Designing a minibinder against an Rpn family nuclease

The target is an Rpn family recombination-promoting nuclease/putative transposase from Gammaproteobacteria: MTSPAPTTPRRREPTHDSGYKLLYAHAAMVRDLLTGFVPGDWVRSLDLSTLERCSGSYVTEDLRDRADDLIWRLRWGEDWLYVYLLLEFQSTIDAWMAVRIQTYIGLLYQDLIRAEQLSTNGRLPPVLPIVLYNGAQVWNAAETLEPLIEPAPPVLADYRPRQAYLLLDEQRLAKAEQRPTRNLSAALFRLEASRSAEDALAIVRALVDWLKEPEQSSLRRAFAVWFGRVFLPKRLPGVSV

The starting binder has 74 residues: SNEELWEALYEAFERARERREEADDDDDDDDDDDLDDDFDPDEFWDLLEELLEFLASGISPEEVLAALRRRRRR

Modelled complex:
Amino acid sequence: MTSPAPTTPRRREPTHDSGYKLLYAHAAMVRDLLTGFVPGDWVRSLDLSTLERCSGSYVTEDLRDRADDLIWRLRWGEDWLYVYLLLEFQSTIDAWMAVRIQTYIGLLYQDLIRAEQLSTNGRLPPVLPIVLYNGAQVWNAAETLEPLIEPAPPVLADYRPRQAYLLLDEQRLAKAEQRPTRNLSAALFRLEASRSAEDALAIVRALVDWLKEPEQSSLRRAFAVWFGRVFLPKRLPGVSV
Amino acid sequence: SNEELWEALYEAFERARERREEADDDDDDDDDDDLDDDFDPDEFWDLLEELLEFLASGISPEEVLAALRRRRRR
């Protein structure tokens, strides 16, 4: 008799999650994420035209193995700002996310030192770590490192590490956030939160209108992949991830 | 109705899947075929555009669904 096949260890398939990764490999998606959802007026001083994805040529093997992560940079004045985008989809919330972020930022810094990618003042560039989360459970992990570490007596206070990340909880942003207009990331979040085909098609109509140009074919393809692999399976049993 | 609109979306997706299955043996000579192993995403986008055009012209979701099903056979 045949042995039962092992249960797939990838309930959340990495290649299906690549629909989001494919989208956020496009600068237009990251631009709209930053302008629409990163708080503060300081975002206006970023030179969005300089957005570029950091290749794995100077990224360590440990960072390169992260299928859910994208590293971007753009100019902030004369120096770079790095954006570490971690895509957290359909998984159990990692209570230790702030520790993961600290580790990944540290690895990125070591890569930048090796590659001599320092600021004009010879310092490491700033990094904005973003966790983009689409799960149904309300995010309950600590968003900073401090609560995860045992309190120390005052004599050790100066030695405690500090790390935070920006959580973008897609379901809360789609419900509580009032609309950035004509924003590709906002459209994505609204699509995923939509409850009727009428609402979904209204958003698809906007996307079709916005993405008409021939040079946007790669982005149209990325949206189609996301729509077929992420959006439809959640609404059609038997096509699940 | 809302249910018919979902069925039209699903039919567009199934059409793009059938195109992919018919072309499955030709993967040896492609160069950027990284994420469309289930369906043809360019075909799916084109079908979404067509669906929207039918709806904008006043064609019922039921008639759109029937039209999409006829195209599968051609």

The site is mostly helical, with hydrophobic target residues such as L201, V208, F227 and L232 lying among the arginines R205, R221 and R229. The binder meets it with two helices and the acidic loop between them. Below, residues numbered 195 or higher are the target's, and those up to 74 are the binder's.

All structures are computer models, and the effects on binding are predicted from them rather than measured. Each trial alters the best design so far, called the reference, and is compared with it.

Problem 1. What do N2D in the first helix and D37L in the loop do to the starting binder?

Solution. Computed binding goes up, and the variant becomes the reference. N2 hydrogen-bonds to the target's backbone at A197, while D2 also reaches that of E198, plausibly because a carboxylate suits exposed backbone NH groups. L37 trades the aspartate's salt bridge with R229 for packing against V225 and R229. Either substitution could account for the gain.

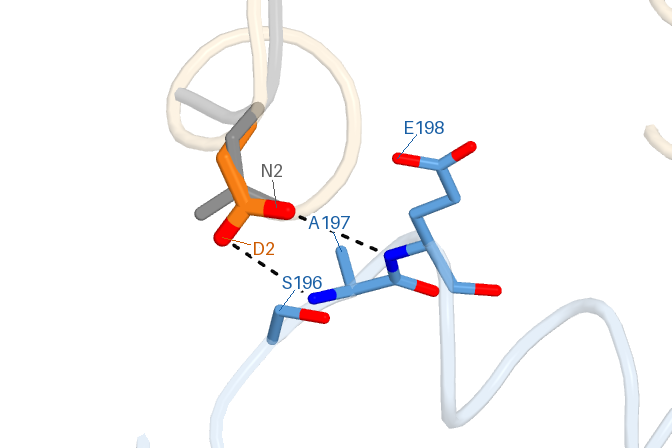
N2D beside target S196, A197 and E198, with the old side chain gray, the new one orange and target residues blue. Only one of the repeated predictions is pictured each time, with dashes for its possible hydrogen bonds; a bond that most other predictions lack is treated as absent in the text.

Problem 2. How does the binder fare with E18A in the first helix and F39W in the loop?

Solution. Predicted affinity falls sharply, so the reference stays. Position 18 has no lasting target contact either way, and W39 lies against A224, V225 and G228 just as F39 does. Binder L48 even gains contact with V204. The contacts do not explain this loss.

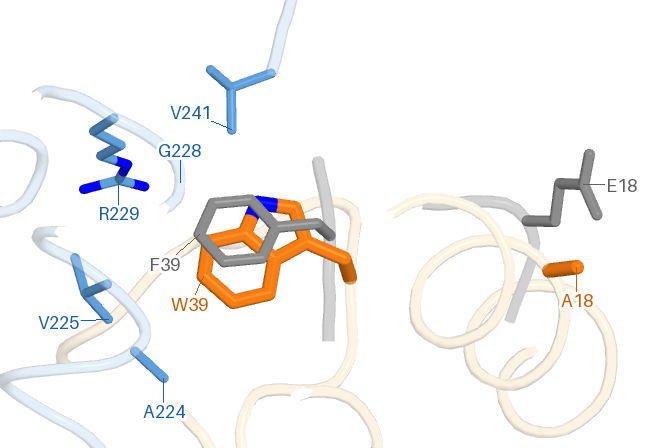
F39W and E18A, with target A224, V225, G228, R229 and V241.

Problem 3. What follows from L35A in the loop and L55G in the second helix?

Solution. The pair is expected to hurt badly and is dropped. L35 makes a backbone hydrogen bond to R229 that A35 lacks, and G55 loses the leucine's slight touch on L201. Alanine has the same backbone groups, so leucine may help position the loop, though glycine could also weaken the helix.

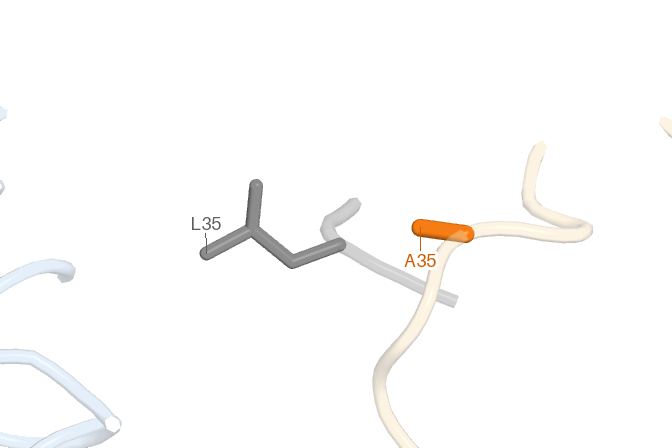
L35A, with the old binder laid onto the new pose and no target residue near enough to draw.

Problem 4. What is the effect of D34P and D36G, both in the loop?

Solution. Computed binding holds about level, and the reference stands. Position 34 has no steady partner before or after. G36 keeps the backbone hydrogen bond that D36 makes to R229, an interaction that needs no side chain.

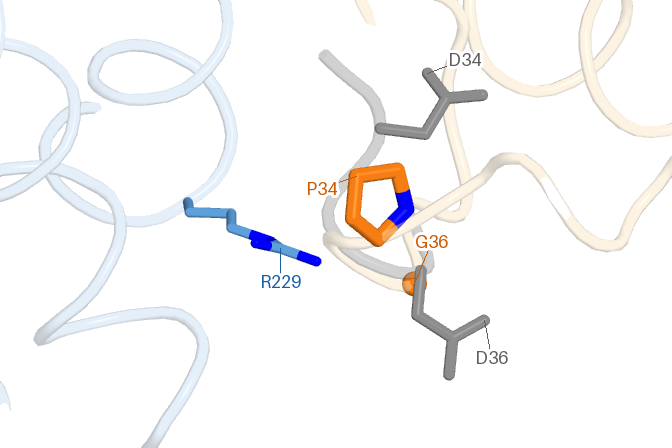
D36G and D34P, with target R229.

Problem 5. What about E3Q in the first helix with D33E in the loop?

Solution. These substitutions are predicted to be harmless, but bring no gain and are not kept. Both are conservative, and neither position settles against the target in either form.

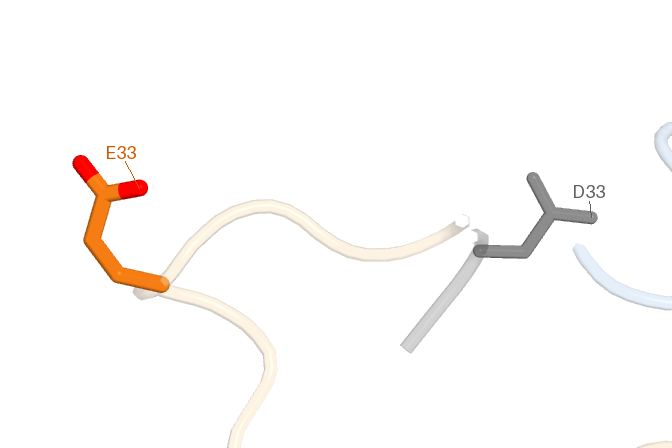
D33E, with the old binder overlaid on the new pose and no target residue within drawing range.

Problem 6. What happens when L9Y in the first helix joins D33P and F39H in the loop?

Solution. The set is predicted to destabilize the complex greatly and is discarded. In the reference, L9 rests on L201, F39 covers A224, V225 and G228, and D33 has no steady contact. The variant cannot be placed reliably, so its contacts are unknown. Adding polar groups at two hydrophobic contacts is a plausible cause.

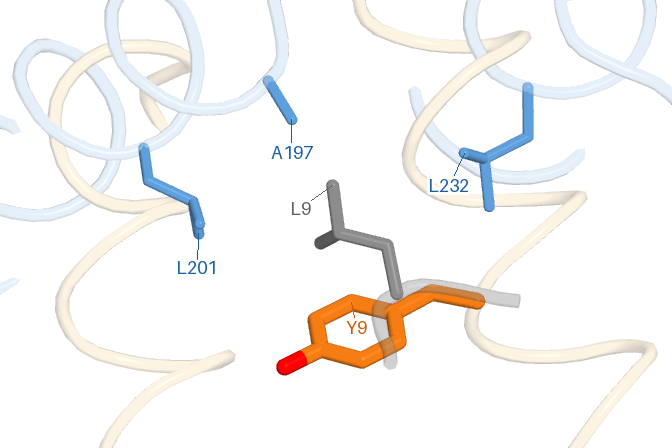
L9Y near target A197, L201 and L232, with the variant laid onto the reference pose.

Problem 7. How do D2I in the first helix and E49H in the second compare with the reference?

Solution. Computed binding goes far down, and neither is retained. D2 bonds to the backbone of A197 and E198, and E49 leans on V208, but the variant's position is uncertain. Isoleucine's side chain cannot form hydrogen bonds, which may matter, although the histidine could share the blame.

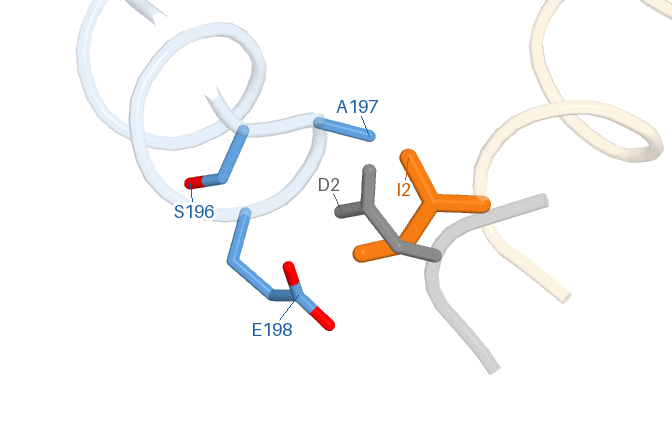
D2I beside target S196, A197 and E198.

Problem 8. What comes of W6F in the first helix and D33Q in the loop?

Solution. Predicted affinity falls, leaving the reference in place. F6 keeps the tryptophan's contacts with A197, F231 and R235 but exchanges S196 for L236. Elsewhere, D2 loses its bond to E198 and W45 leaves L207 and A224, despite new packing of D42 on R221 and L48 on V204. Since position 33 stays unengaged, the smaller ring is the likelier cause, perhaps by shifting how the binder sits.

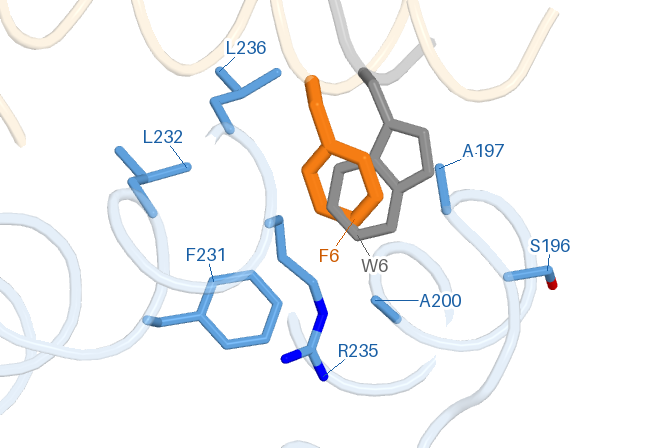
W6F among target S196, A197, A200, F231, L232, R235 and L236.

Problem 9. Where do L5H in the first helix and L35S in the loop lead?

Solution. They are predicted to be very harmful and are set aside. L5 nestles against A197, E198 and L201, and L35 has its backbone bond to R229. No trustworthy pose emerges for the variant. Both substitutions make a leucine polar, so lost hydrophobic character at either position may be responsible.

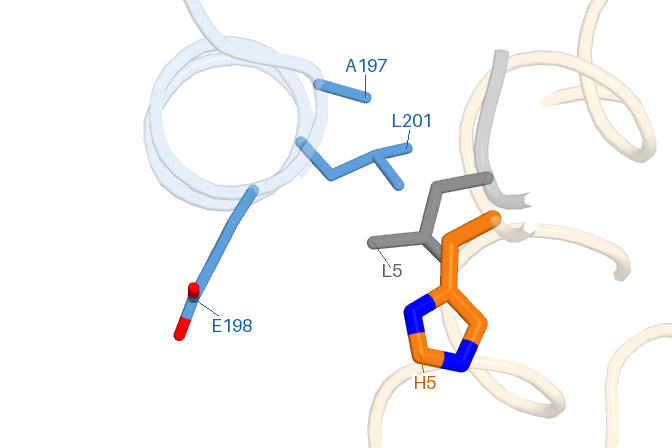
L5H near target A197, E198 and L201, with the variant overlaid on the reference pose.

Problem 10. What results from Y10G and F13L in the first helix, together with L52V in the second?

Solution. The trio is predicted to stabilize the complex and is carried into the new reference. G10 only grazes L236, where tyrosine packs. L13 keeps G228 and L232, while V52 keeps V204, R205 and V208 but releases L201. Meanwhile, binder W6 and L9 gain L232, and L51 gains L201. Smaller side chains may let their neighbors settle closer, though no single substitution can be credited.

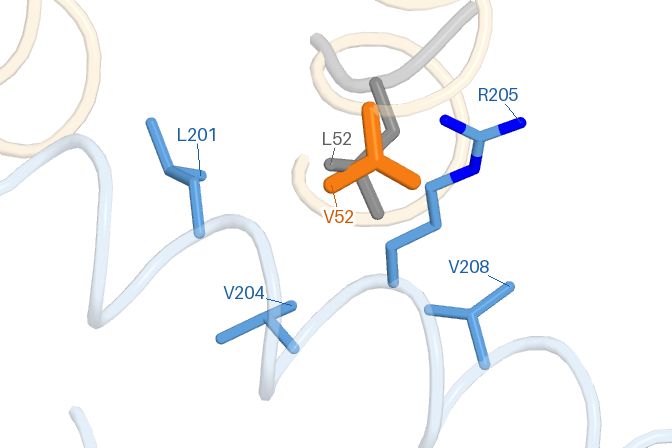
L52V with target L201, V204, R205 and V208.

Problem 11. How does this reference respond to D2E in the first helix and F44L in the second?

Solution. Predicted affinity is about the same, so neither is adopted. E2 keeps the backbone bond to A197 but not to E198. F44 packs against A224, F227, G228 and L232, whereas L44 merely brushes A224 and G228. W6 also loses L232, and L13 loses G228. The thinner contacts do not explain the even result.

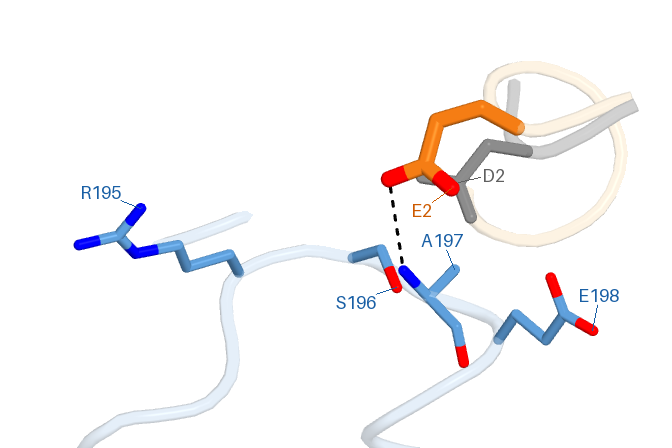
D2E beside target R195, S196, A197 and E198.

Problem 12. What do the loop substitutions D31E, D33E and F39W do together?

Solution. Computed binding hardly moves, and the reference remains. E31 gains a salt bridge with R221, while position 33 stays free. W39 keeps V225 and G228 but swaps R229 for A224, and L37 loses V225. Tryptophan is thus tolerated here, so the loss in trial 2 may reflect E18A or the different surrounding sequence.

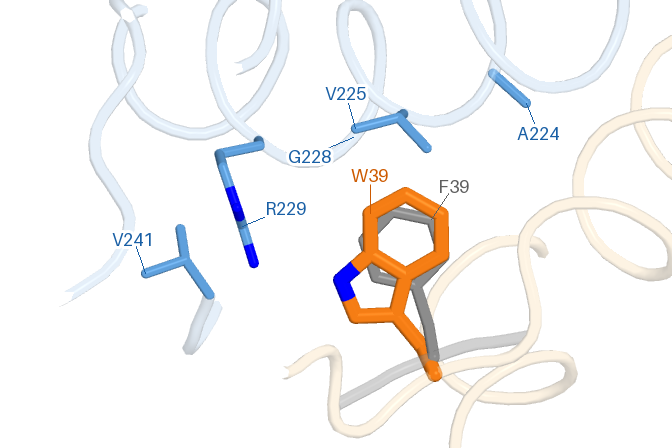
F39W with target A224, V225, G228, R229 and V241.

Problem 13. What happens with L9F in the first helix and D34P in the loop?

Solution. The pair is predicted to be neutral and is not kept. F9 adds V204 to the leucine's L201, F227 and L232, and P34 makes no steady contact. Binder L55 gains L201, but L5 and L51 lose it, and V52 loses V208. The ring seems to redistribute packing. Its acceptance suggests that bulk at position 9 is not enough to explain trial 6.

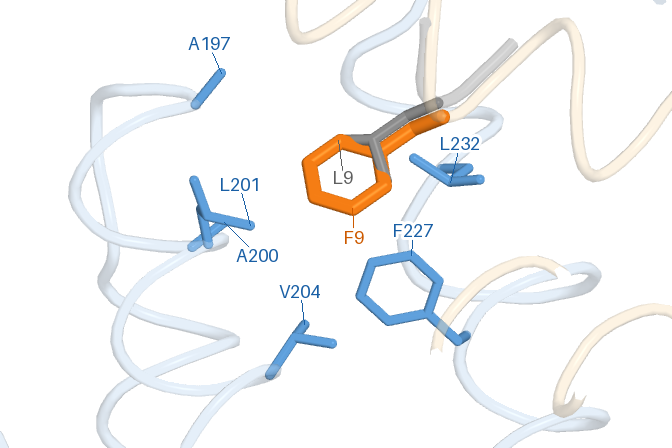
L9F among target A197, A200, L201, V204, F227 and L232.

Problem 14. How do P41D and D42W, early in the second helix, affect the design?

Solution. Predicted affinity falls steeply, and both are rejected. In the reference, P41 sits against R221 and V225, and D42 forms a salt bridge with R221. The variant has no dependable pose. A charge beside V225, the loss of proline's rigidity or a bulky ring at position 42 could each contribute.

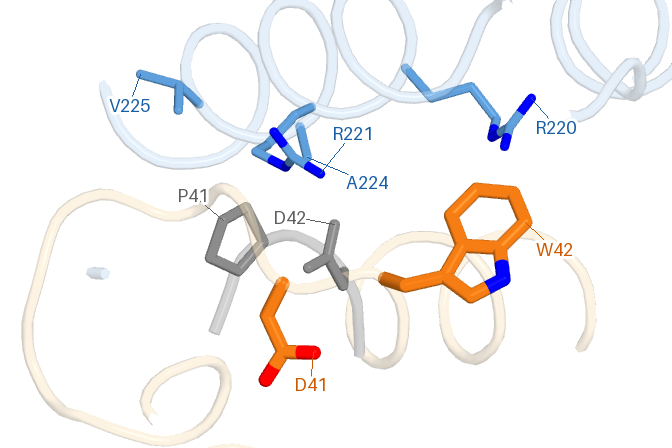
D42W and P41D, with target R220, R221, A224 and V225.

Problem 15. What if L9F and D34P are combined with D31E in the loop?

Solution. This is expected neither to help nor to hurt, so the reference holds. F9 again adds V204, L55 replaces L51 against L201, and V52 loses V208. Neither P34 nor E31 engages the target, which suggests that the E31 salt bridge of trial 12 depends on context.

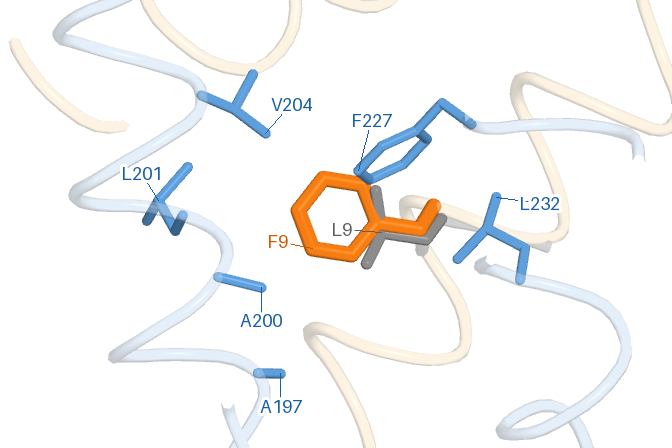
L9F with target A197, A200, L201, V204, F227 and L232.

Problem 16. What does D34P in the loop do alongside D42N and A56D in the second helix?

Solution. Computed binding stays much the same, and nothing is carried forward. N42 gives up the salt bridge and only skims R221, while D56 turns alanine's faint contact with R205 into packing and a salt bridge. V52 loses V204 and V208, and P34 remains free. The gains and losses may cancel, or each may be small.

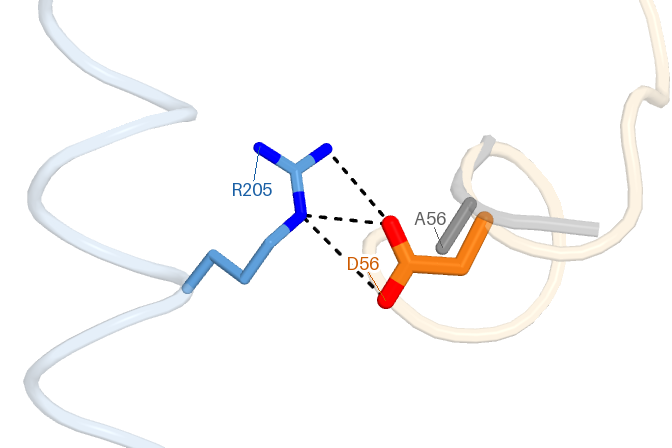
A56D beside target R205.

Problem 17. What is the outcome of L5N in the first helix, L37M in the loop and F44E in the second helix?

Solution. They are predicted to destabilize the complex severely and are dropped. In the reference, L5 meets A197, E198 and L201, L37 meets V225 and R229, and F44 fills the patch around F227 and L232. The variant cannot be positioned with confidence. Burying polar asparagine or charged glutamate is probably costly, but the effects cannot be separated.

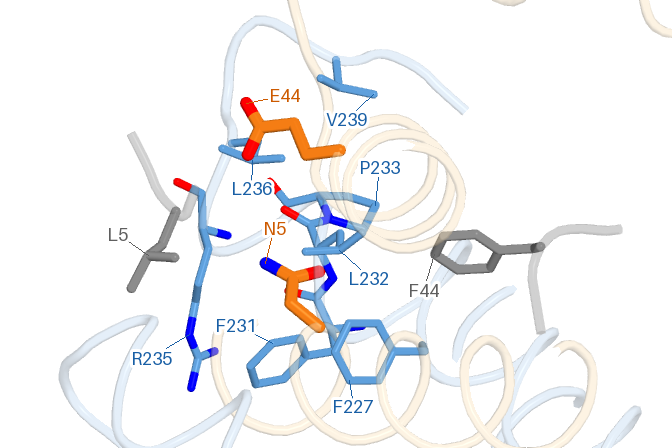
F44E and L5N, with the variant laid onto the reference pose, near target F227, F231, L232, P233, R235, L236 and V239.

Problem 18. How do D34P and D36G in the loop fare with A56D in the second helix?

Solution. Predicted affinity is essentially unchanged, and so the reference stays. P34 has no steady partner, and G36 makes a backbone hydrogen bond to R229, which D36 only grazes here. D56 again bridges to R205 as V52 loses V204 and V208, suggesting that this charge pair comes at the price of nearby packing.

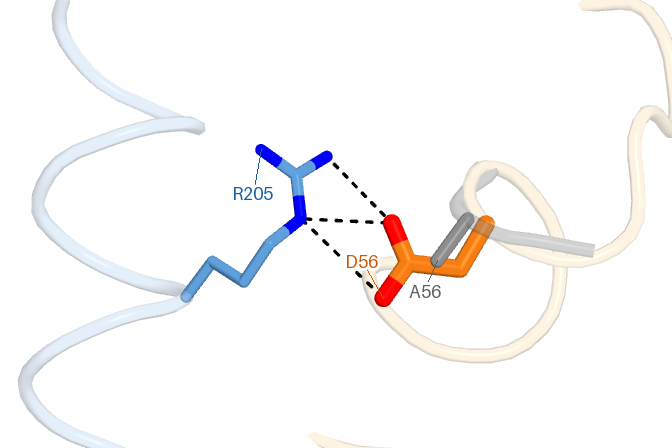
A56D with target R205.

The best design overall comes from trial 10 and carries N2D, Y10G, F13L, D37L and L52V: SDEELWEALGEALERARERREEADDDDDDDDDDDLDLDFDPDEFWDLLEELVEFLASGISPEEVLAALRRRRRR

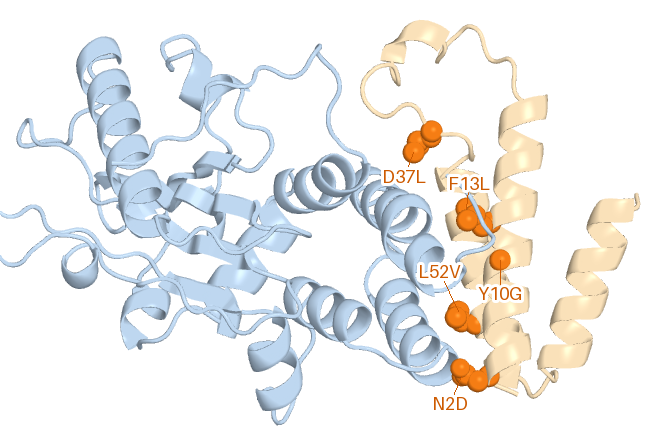
The final complex, with the target pale blue, the binder pale orange and side chains that differ from the start as orange spheres.

The predictions favor a broad hydrophobic face. On the binder's first helix, this means leucine at 5 against target L201, tryptophan at 6 against F231 and R235, and leucine or phenylalanine at 9. In the loop, L37 and a large aromatic at 39 cover the surface around V225. On the second helix, P41 meets R221 and V225, position 44 takes phenylalanine or leucine, and W45, never substituted, lies against a patch that includes L207, V208 and F223. Smaller residues at 10, 13 and 52 are favored as a group.

Around that face, the predictions favor an acidic residue at binder position 2 for the target backbone at A197. Added salt bridges to R205 or R221 bring no net gain in the combinations tried, and loop positions 31, 33, 34 and 36 tolerate some change. They argue against polar or charged residues at 5, 9, 39, 41 and 44, and against trimming L35 or L55, though each of these warnings rests on substitutions made together with others.